The binder covers two neighbouring helices of its target, a type II toxin-antitoxin system RelE/ParE family toxin from Butyricimonas. This surface mixes a tryptophan and several aliphatic side chains with many charged ones, and the binder, a 63-residue minibinder, meets it with two helices of its own.

Target sequence: MRVEWSDEAWKLLDNILQECENRFGKKNVEKFLGRVKRCNQSLVGNPYMGKLEPLLEYLPLSLRTFVLHPYYKIVYYVNEFEDCIYVITLWDSRRDPEEYVKELFDEKKD

Starting binder sequence: MNGMTRREVERILKKARKELEKLLEQKNKASKAGDFAETKRLTKKLFIVGAYVDDLPTMLENN

Predicted starting complex, target first:
Amino acid sequence: MRVEWSDEAWKLLDNILQECENRFGKKNVEKFLGRVKRCNQSLVGNPYMGKLEPLLEYLPLSLRTFVLHPYYKIVYYVNEFEDCIYVITLWDSRRDPEEYVKELFDEKKD
Amino acid sequence: MNGMTRREVERILKKARKELEKLLEQKNKASKAGDFAETKRLTKKLFIVGAYVDDLPTMLENN
């Protein structure tokens, strides 16, 4: 089973890496990338380990979250037909969850 | 690790970390320029190099 990341997820990773570099230096960027790698490996080994997210239950997909970092969760679903774990976005755990869910589906730039 | 010593792993890590720094600079420039395709490409490369750097110390522990 492969892990694929959406364009939104890659964009958010870029933003996180910039903030991490600016605040904590390049060594912490390296550590964060290691967390992302281990997260992807864990999902491949156990695709359903993330918990179903109650705030996202109104969506047609069974969206799960998995803690990547104390500040970030991965939002993903399992596509068994394509043998793929699809990472849709990254969730900033420091923000109000209801406000953040609205931004995922309300008007975004582009 | 067939024939890889601690010193060899440390040398490779130093080169890979230097590559990470270069990629970070390139990614930041592409992002500021609004070049989203290049930013995405470089972010993927950063992930690959970072994963490689993360694996190297583990290879010593397992071998």
């Amino acid at each position: 089973m492969r892990v694929e990341w959406s364009d939104e997820a890659w964009k958010l990773l870029d933003n996180i890496l910039q903030e991490c570099e600016n605040r904590f230096g390049k060594k912490n960027v390296e550590k964060f990338l290691g967390r992302v790698k281990r997260c992807n490996q864990s999902l491949v080994g156990n695709p359903y380990m993330g918990k179903l997210e109650p705030l996202l239950e109104y969506l047609p997909l069974s969206l799960r979250t998995f803690v990547l970092h104390p500040y970030y969760k991965i939002v993903y679903y399992v596509n068994e037909f394509e043998d793929c774990i699809y990472v849709i976005t990254l969730w900033d755990s420091r923000r109000d969850p209801e406000e953040y869910v609205k931004e995922l589906f309300d008007e975004k730039k582009d | 690790m067939n024939g890889m010593t601690r010193r060899e792993v440390e040398r490779i890590l130093k080169k890979a970390r230097k590559e990470l720094e270069k990629l970070l600079e390139q990614k930041n420039k592409a992002s500021k320029a609004g070049d989203f395709a290049e930013t995405k490409r470089l972010t993927k490369k950063l992930f690959i190099v970072g994963a490689y750097v993360d694996d190297l110390p583990t290879m010593l522990e397992n071998n």

All structures and binding effects here are computed estimates that only experiments could confirm. Each variant is made from the current lead, initially the starting binder, and compared with it.

How does the S31N variant compare with the current lead in predicted affinity? It matches the lead closely and is not kept. In binder helix 1, S31 hydrogen-bonds to target D14 and Q18. Asparagine retains only the bond to D14, while binder T43 gains a contact with that same residue, so the bond to Q18 appears dispensable or compensated for.

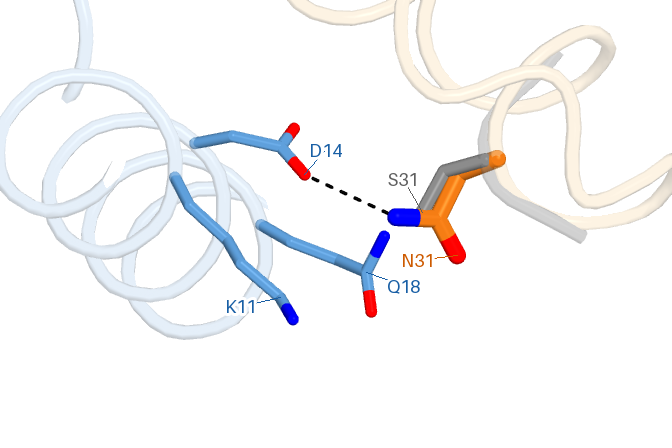
S31N beside target K11, D14 and Q18, with the old side chain gray, the new one orange and target residues blue. These views use one predicted model apiece and draw its polar contacts as dashes; a bond that most other predictions lack is treated as absent in the text.

Is the variant with L20F and L24P predicted to be affinity-enhancing, affinity-reducing or neutral? Affinity-reducing. In the lead's first helix, L20 rests against target E30, and L24 against target E21, K26 and V29. The variant has no reliable modelled placement. Proline tends to disrupt helices and phenylalanine needs more room than leucine, so either change could be responsible.

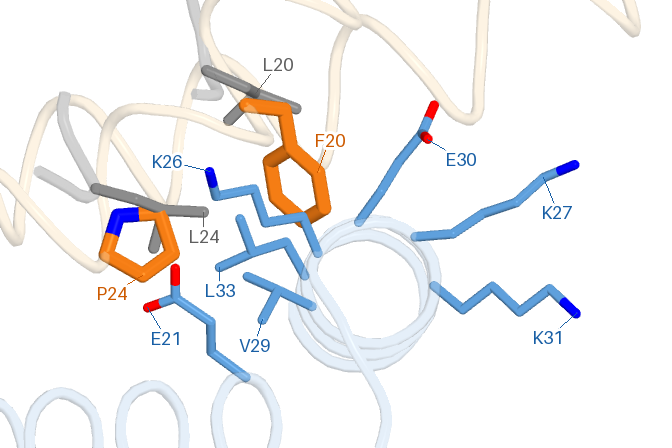
L20F and L24P, overlaid on the lead's pose near target E21, K26, V29 and E30.

Would D54W be a step backward for this binder? Yes, predicted binding worsens. D54, in binder helix 2, lies against target G34 and forms a salt bridge with target R38. Tryptophan removes the charge and adds a large ring, either of which may hurt, although the variant's position on the target is uncertain.

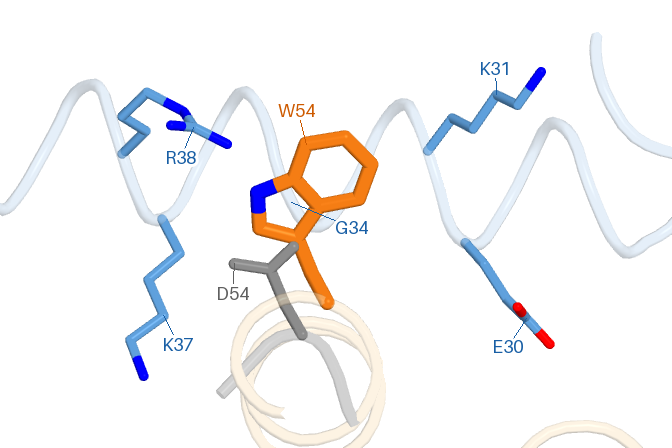
D54W with target E30, G34, K37 and R38.

Where does the K40W variant stand against the current lead in computed affinity? It falls short. In binder helix 2, K40 pairs its charged tip with target D7 and also lies along target W10. Tryptophan cannot make that salt bridge, a plausible cost, but the modelled complex is too uncertain to show what it does instead.

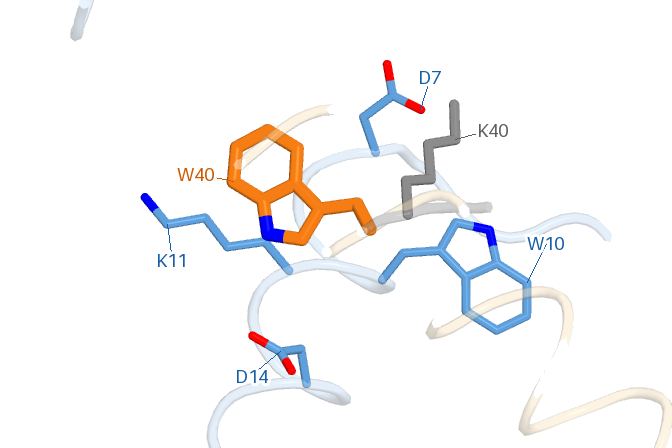
K40W near target D7, W10, K11 and D14.

Would you class L20R as raising, lowering or preserving predicted affinity? Lowering it. Arginine might seem a natural partner for target E30, which binder L20 touches, yet no dependable binding arrangement emerges. Leucine probably serves here by covering the nonpolar stem of the glutamate, a job less suited to a flexible, charged side chain.

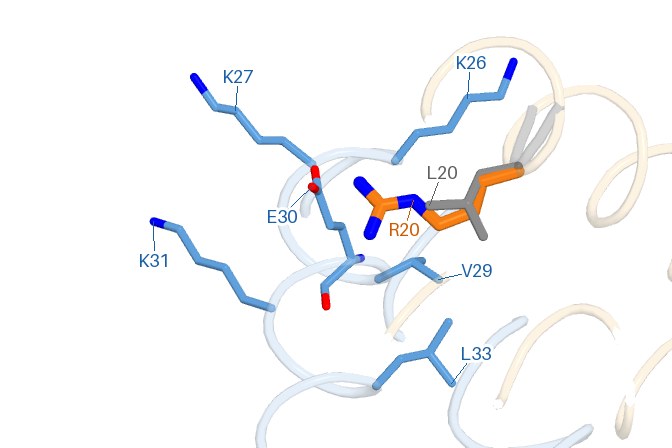
L20R, superimposed on the lead's pose beside target K26, V29, E30 and L33.

Would F47I set the binder back? No, it is a large predicted step forward, and this variant becomes the current lead. In binder helix 2, isoleucine touches target W10, V36 and K37, just as phenylalanine does. Elsewhere, binder L46 now reaches target L33, and binder D55 switches its salt bridge from target K37 to R38. Binder K27 and D54 lose their packing against target D14 and G34, respectively. The smaller side chain may let the helix settle more comfortably onto the hydrophobic patch.

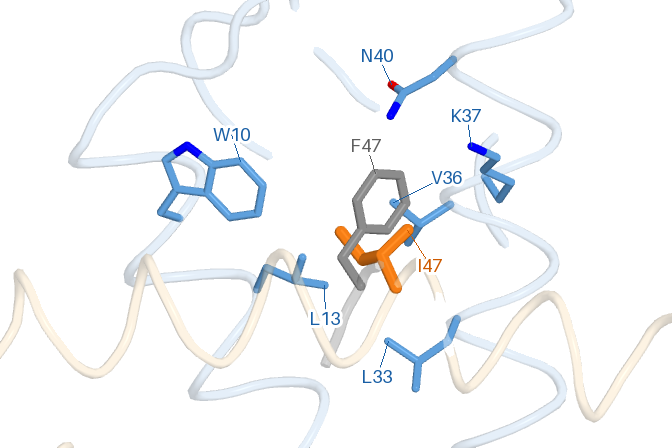
F47I among target W10, L13, L33, V36 and K37.

How does the T43S variant measure up to the current lead? Its predicted affinity is lower. T43, in binder helix 2, touches target W10 and L13, whereas serine reaches only W10. Binder R17 also stops packing against target E30. Since both side chains carry a hydroxyl, threonine's extra methyl group is the likely advantage on this nonpolar patch.

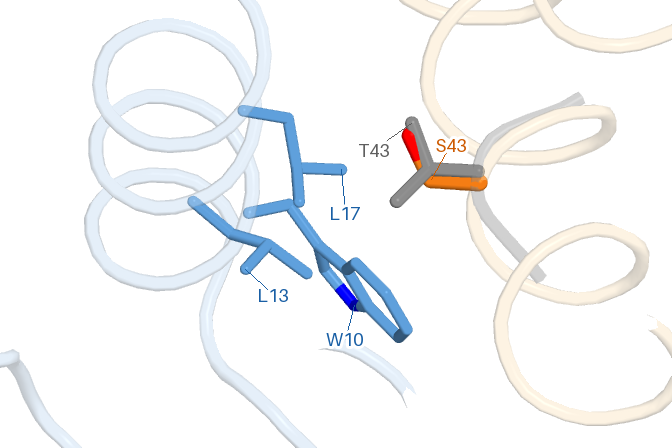
T43S with target W10, L13 and L17.

Do K40F and G50R together enhance, reduce or preserve modelled affinity? They reduce it greatly, and the variant cannot be placed on the target with confidence. Phenylalanine gives up the charge that binder K40 offers target D7. Arginine adds a long side chain where G50, also in binder helix 2, just grazes target E30 and L33. Lost charge pairing and crowding are both plausible, and their shares cannot be separated.

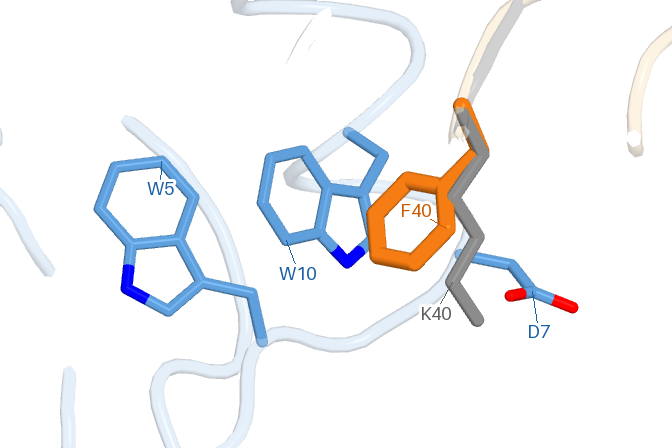
K40F, overlaid on the lead's pose near target W5, D7 and W10.

Is F36I a step backward? Yes, binding is expected to weaken. F36, early in binder helix 2, leans on target K11, while isoleucine makes no lasting contact with the target. The shorter, branched side chain seems unable to span the gap to the lysine.

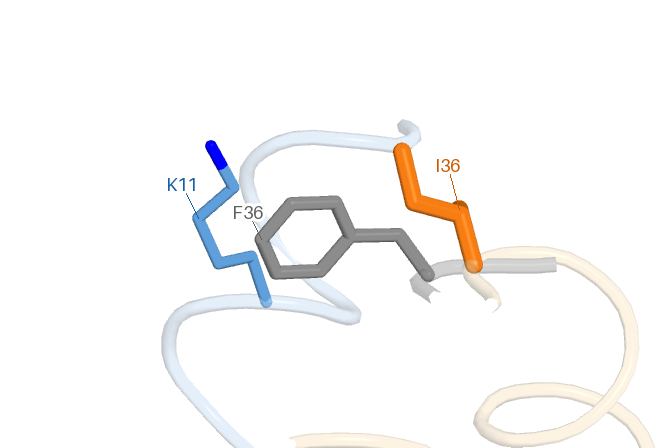
F36I beside target K11.

How does the F36Y variant fare against the current lead? The two are close in predicted affinity, so the lead stays. Tyrosine preserves the contact with target K11, although binder R17 loses its packing against target E30. Taken with the isoleucine result, this suggests that binder position 36 benefits from an aromatic ring and gains little from an added hydroxyl.

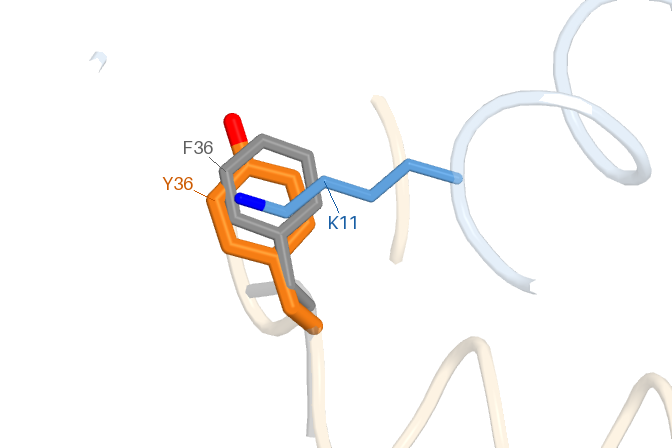
F36Y beside target K11.

Is the variant carrying E21S and V53A affinity-enhancing, affinity-reducing or neutral in the predictions? Affinity-enhancing, and both changes pass into the current lead. In binder helix 1, S21 keeps glutamate's contact with target K26 and adds a hydrogen bond to it. In helix 2, A53 touches target E30 as valine does. Binder D54 regains target G34 but comes near the like-charged E30, against which binder R17 no longer packs. Smaller side chains may allow a closer fit, though neither change can be credited alone.

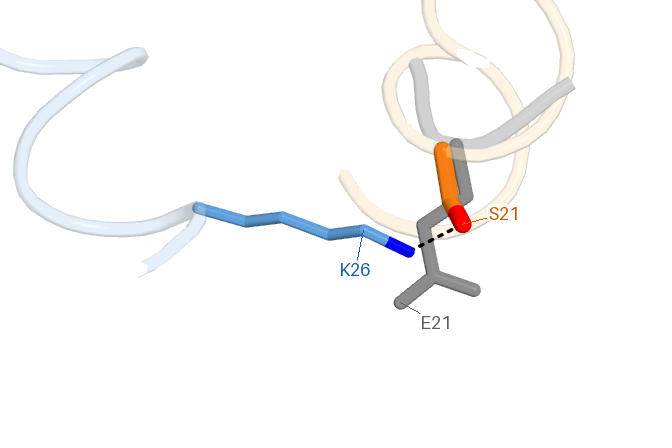
Binder change E21S next to target K26.

Would I48D cost the binder ground? No, predicted binding more or less stands still, and the change is left out. I48, in binder helix 2, has no consistent target partner, whereas aspartate forms a salt bridge with target K37. Such pairs often earn little at a surface, where water already serves both charges, and that may apply here.

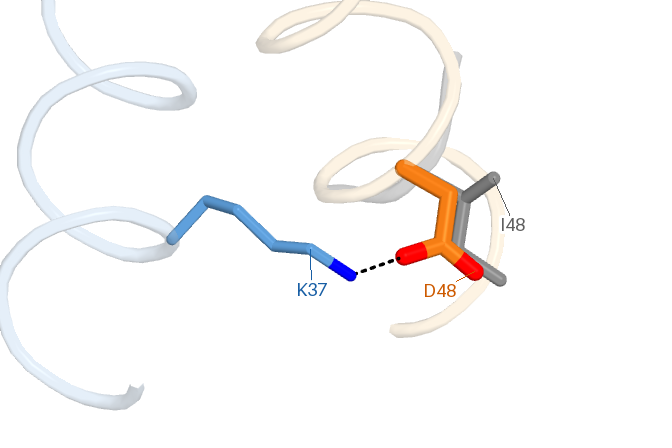
I48D next to target K37.

How does the K44A variant compare with the current lead in modelled affinity? It falls far short. K44, in binder helix 2, lies against target W10. Alanine hardly reaches the ring, and the binder shifts on the target. Lysine's long hydrocarbon stem probably helps hold the binder in place against the tryptophan.

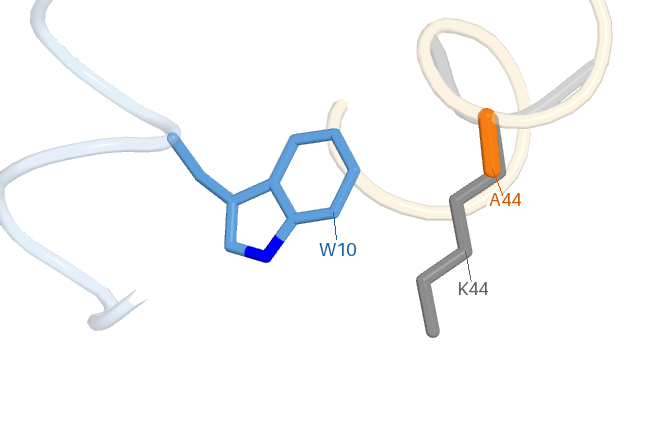
K44A with target W10.

Should P57S be classed as raising, lowering or preserving computed affinity? Raising it, so this variant becomes the current lead. P57, late in binder helix 2, makes no persistent target contact, and serine only brushes target E30. The contacts do not explain the gain. Removing proline may allow a more regular helix by restoring a backbone hydrogen-bond donor.

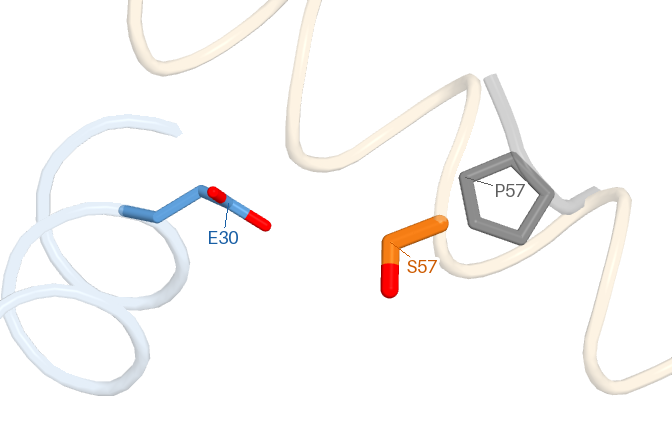
P57S near target E30.

Would R17K with A51F be a step backward? Yes, predicted binding worsens sharply. In binder helix 1, R17 forms a salt bridge with target E30 while sitting near the like-charged target K27, whereas lysine merely rests against E30. In helix 2, A51 touches target K37, and phenylalanine extends to G34 and R38 as well. Binder D54 loses its contacts with target E30 and G34. The ring may prop the helices apart, but the missing salt bridge could matter too.

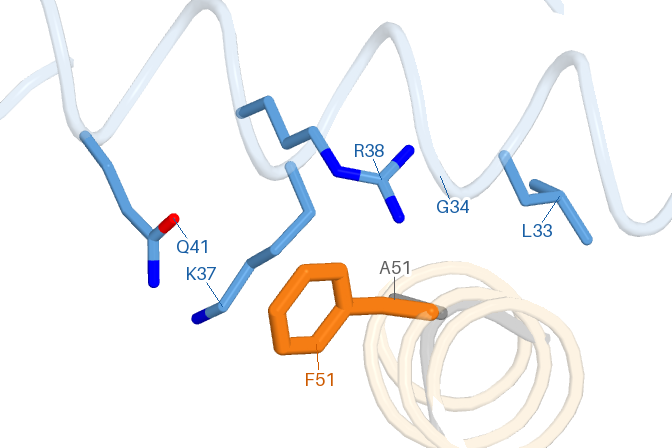
A51F among target L33, G34, K37 and R38.

Where does the variant with L24H and N28T rank against the current lead? Far below it in predicted affinity, with no trustworthy bound arrangement. In the lead's first helix, L24 nestles against target K26 and V29, and N28 hydrogen-bonds to target E21. Histidine is more polar than leucine and threonine has less reach than asparagine, so either interaction, or both, may suffer.

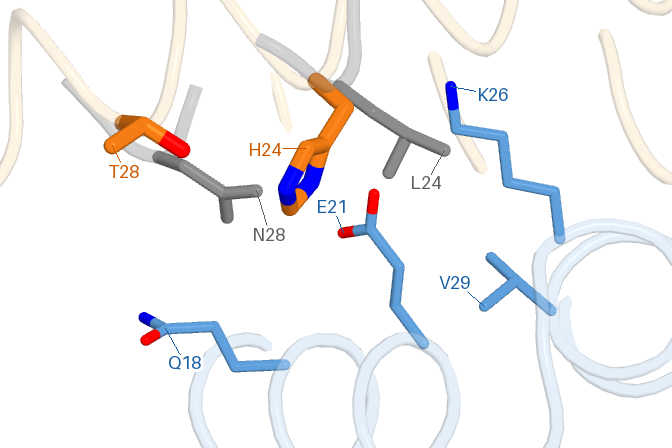
L24H and N28T, superimposed on the lead's pose near target Q18, E21, K26 and V29.

Is A51D expected to be affinity-enhancing, affinity-reducing or neutral? Neutral, and the lead keeps alanine. Aspartate maintains the contact with target K37 and picks up target G34 as binder D54 lets go of it, perhaps an even trade. No new salt bridge appears despite the nearby positive charges.

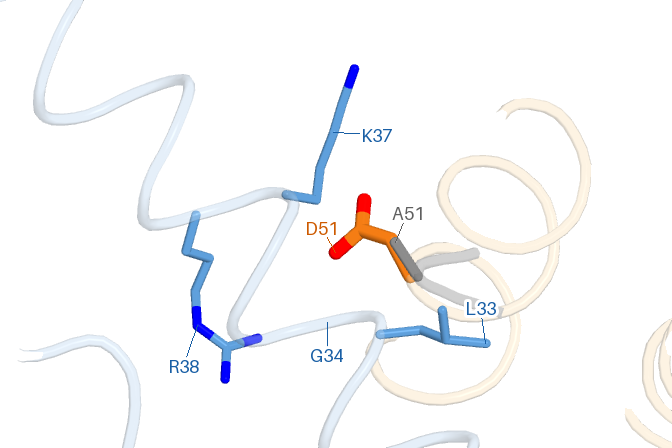
A51D with target L33, G34, K37 and R38.

Would G50L set this binder back? Yes, modelled binding becomes much weaker. Leucine presses against target E30 and L33, which glycine scarcely touches. Binder I47 also gains target L33, and binder D54 forms a salt bridge with target K37. On the other binder helix, however, S21 and L24 lose packing against target K26 and V29, respectively, and R17 moves away from target K27. Bulk at position 50 may pry helix 1 from its seat, outweighing the added contacts.

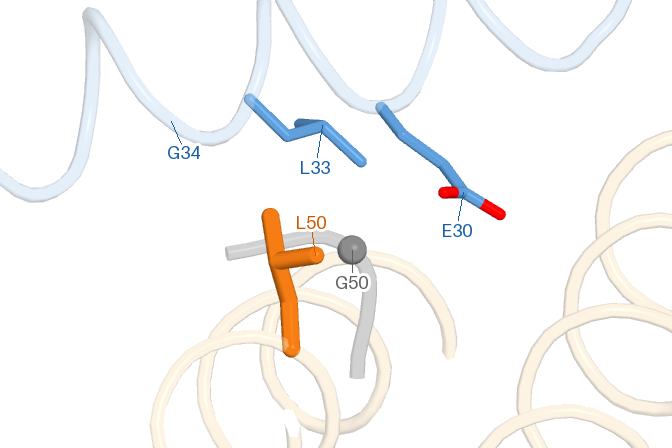
G50L beside target E30, L33 and G34.

The best design overall carries E21S, F47I, V53A and P57S. Its predicted binding is far better than that of the starting binder, and its interface is modelled with confidence.

Final binder sequence: MNGMTRREVERILKKARKELSKLLEQKNKASKAGDFAETKRLTKKLIIVGAYADDLSTMLENN

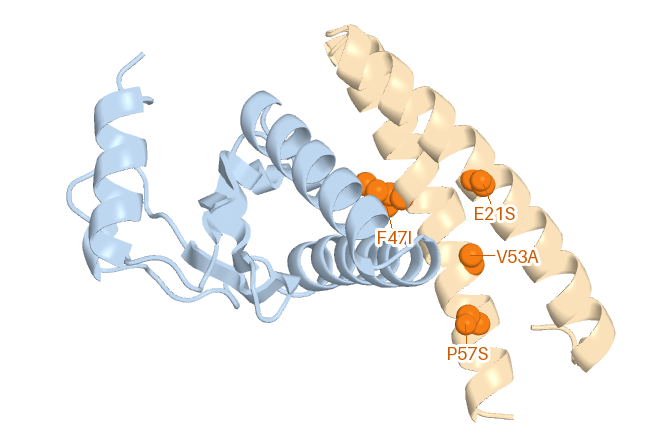
The whole final complex, with the target pale blue, the binder pale orange and side chains that differ from the start as orange spheres.

Against this target, the predictions favor a close fit around W10 and its hydrophobic neighbours. Binder helix 2 supplies it through the long lysines K40 and K44, the methyl-bearing T43, L46, and isoleucine in preference to phenylalanine at 47. An aromatic ring at binder position 36 covers target K11. Further along, small residues are favored: glycine at 50, alanine or aspartate at 51, and serine over proline at 57. Alanine at 53 is supported only in combination with serine at 21.

On binder helix 1, the favored design keeps leucines at 20 and 24, with S21, N28 and S31 providing hydrogen bonds. Its salt bridges join binder R17, K27, K40 and D54 to target E30, D14, D7 and R38, respectively. The predictions argue against replacing binder K40 or D54 with aromatics, shortening F36, T43 or K44, placing arginine at 20, or filling the space at G50, even when doing so adds contacts.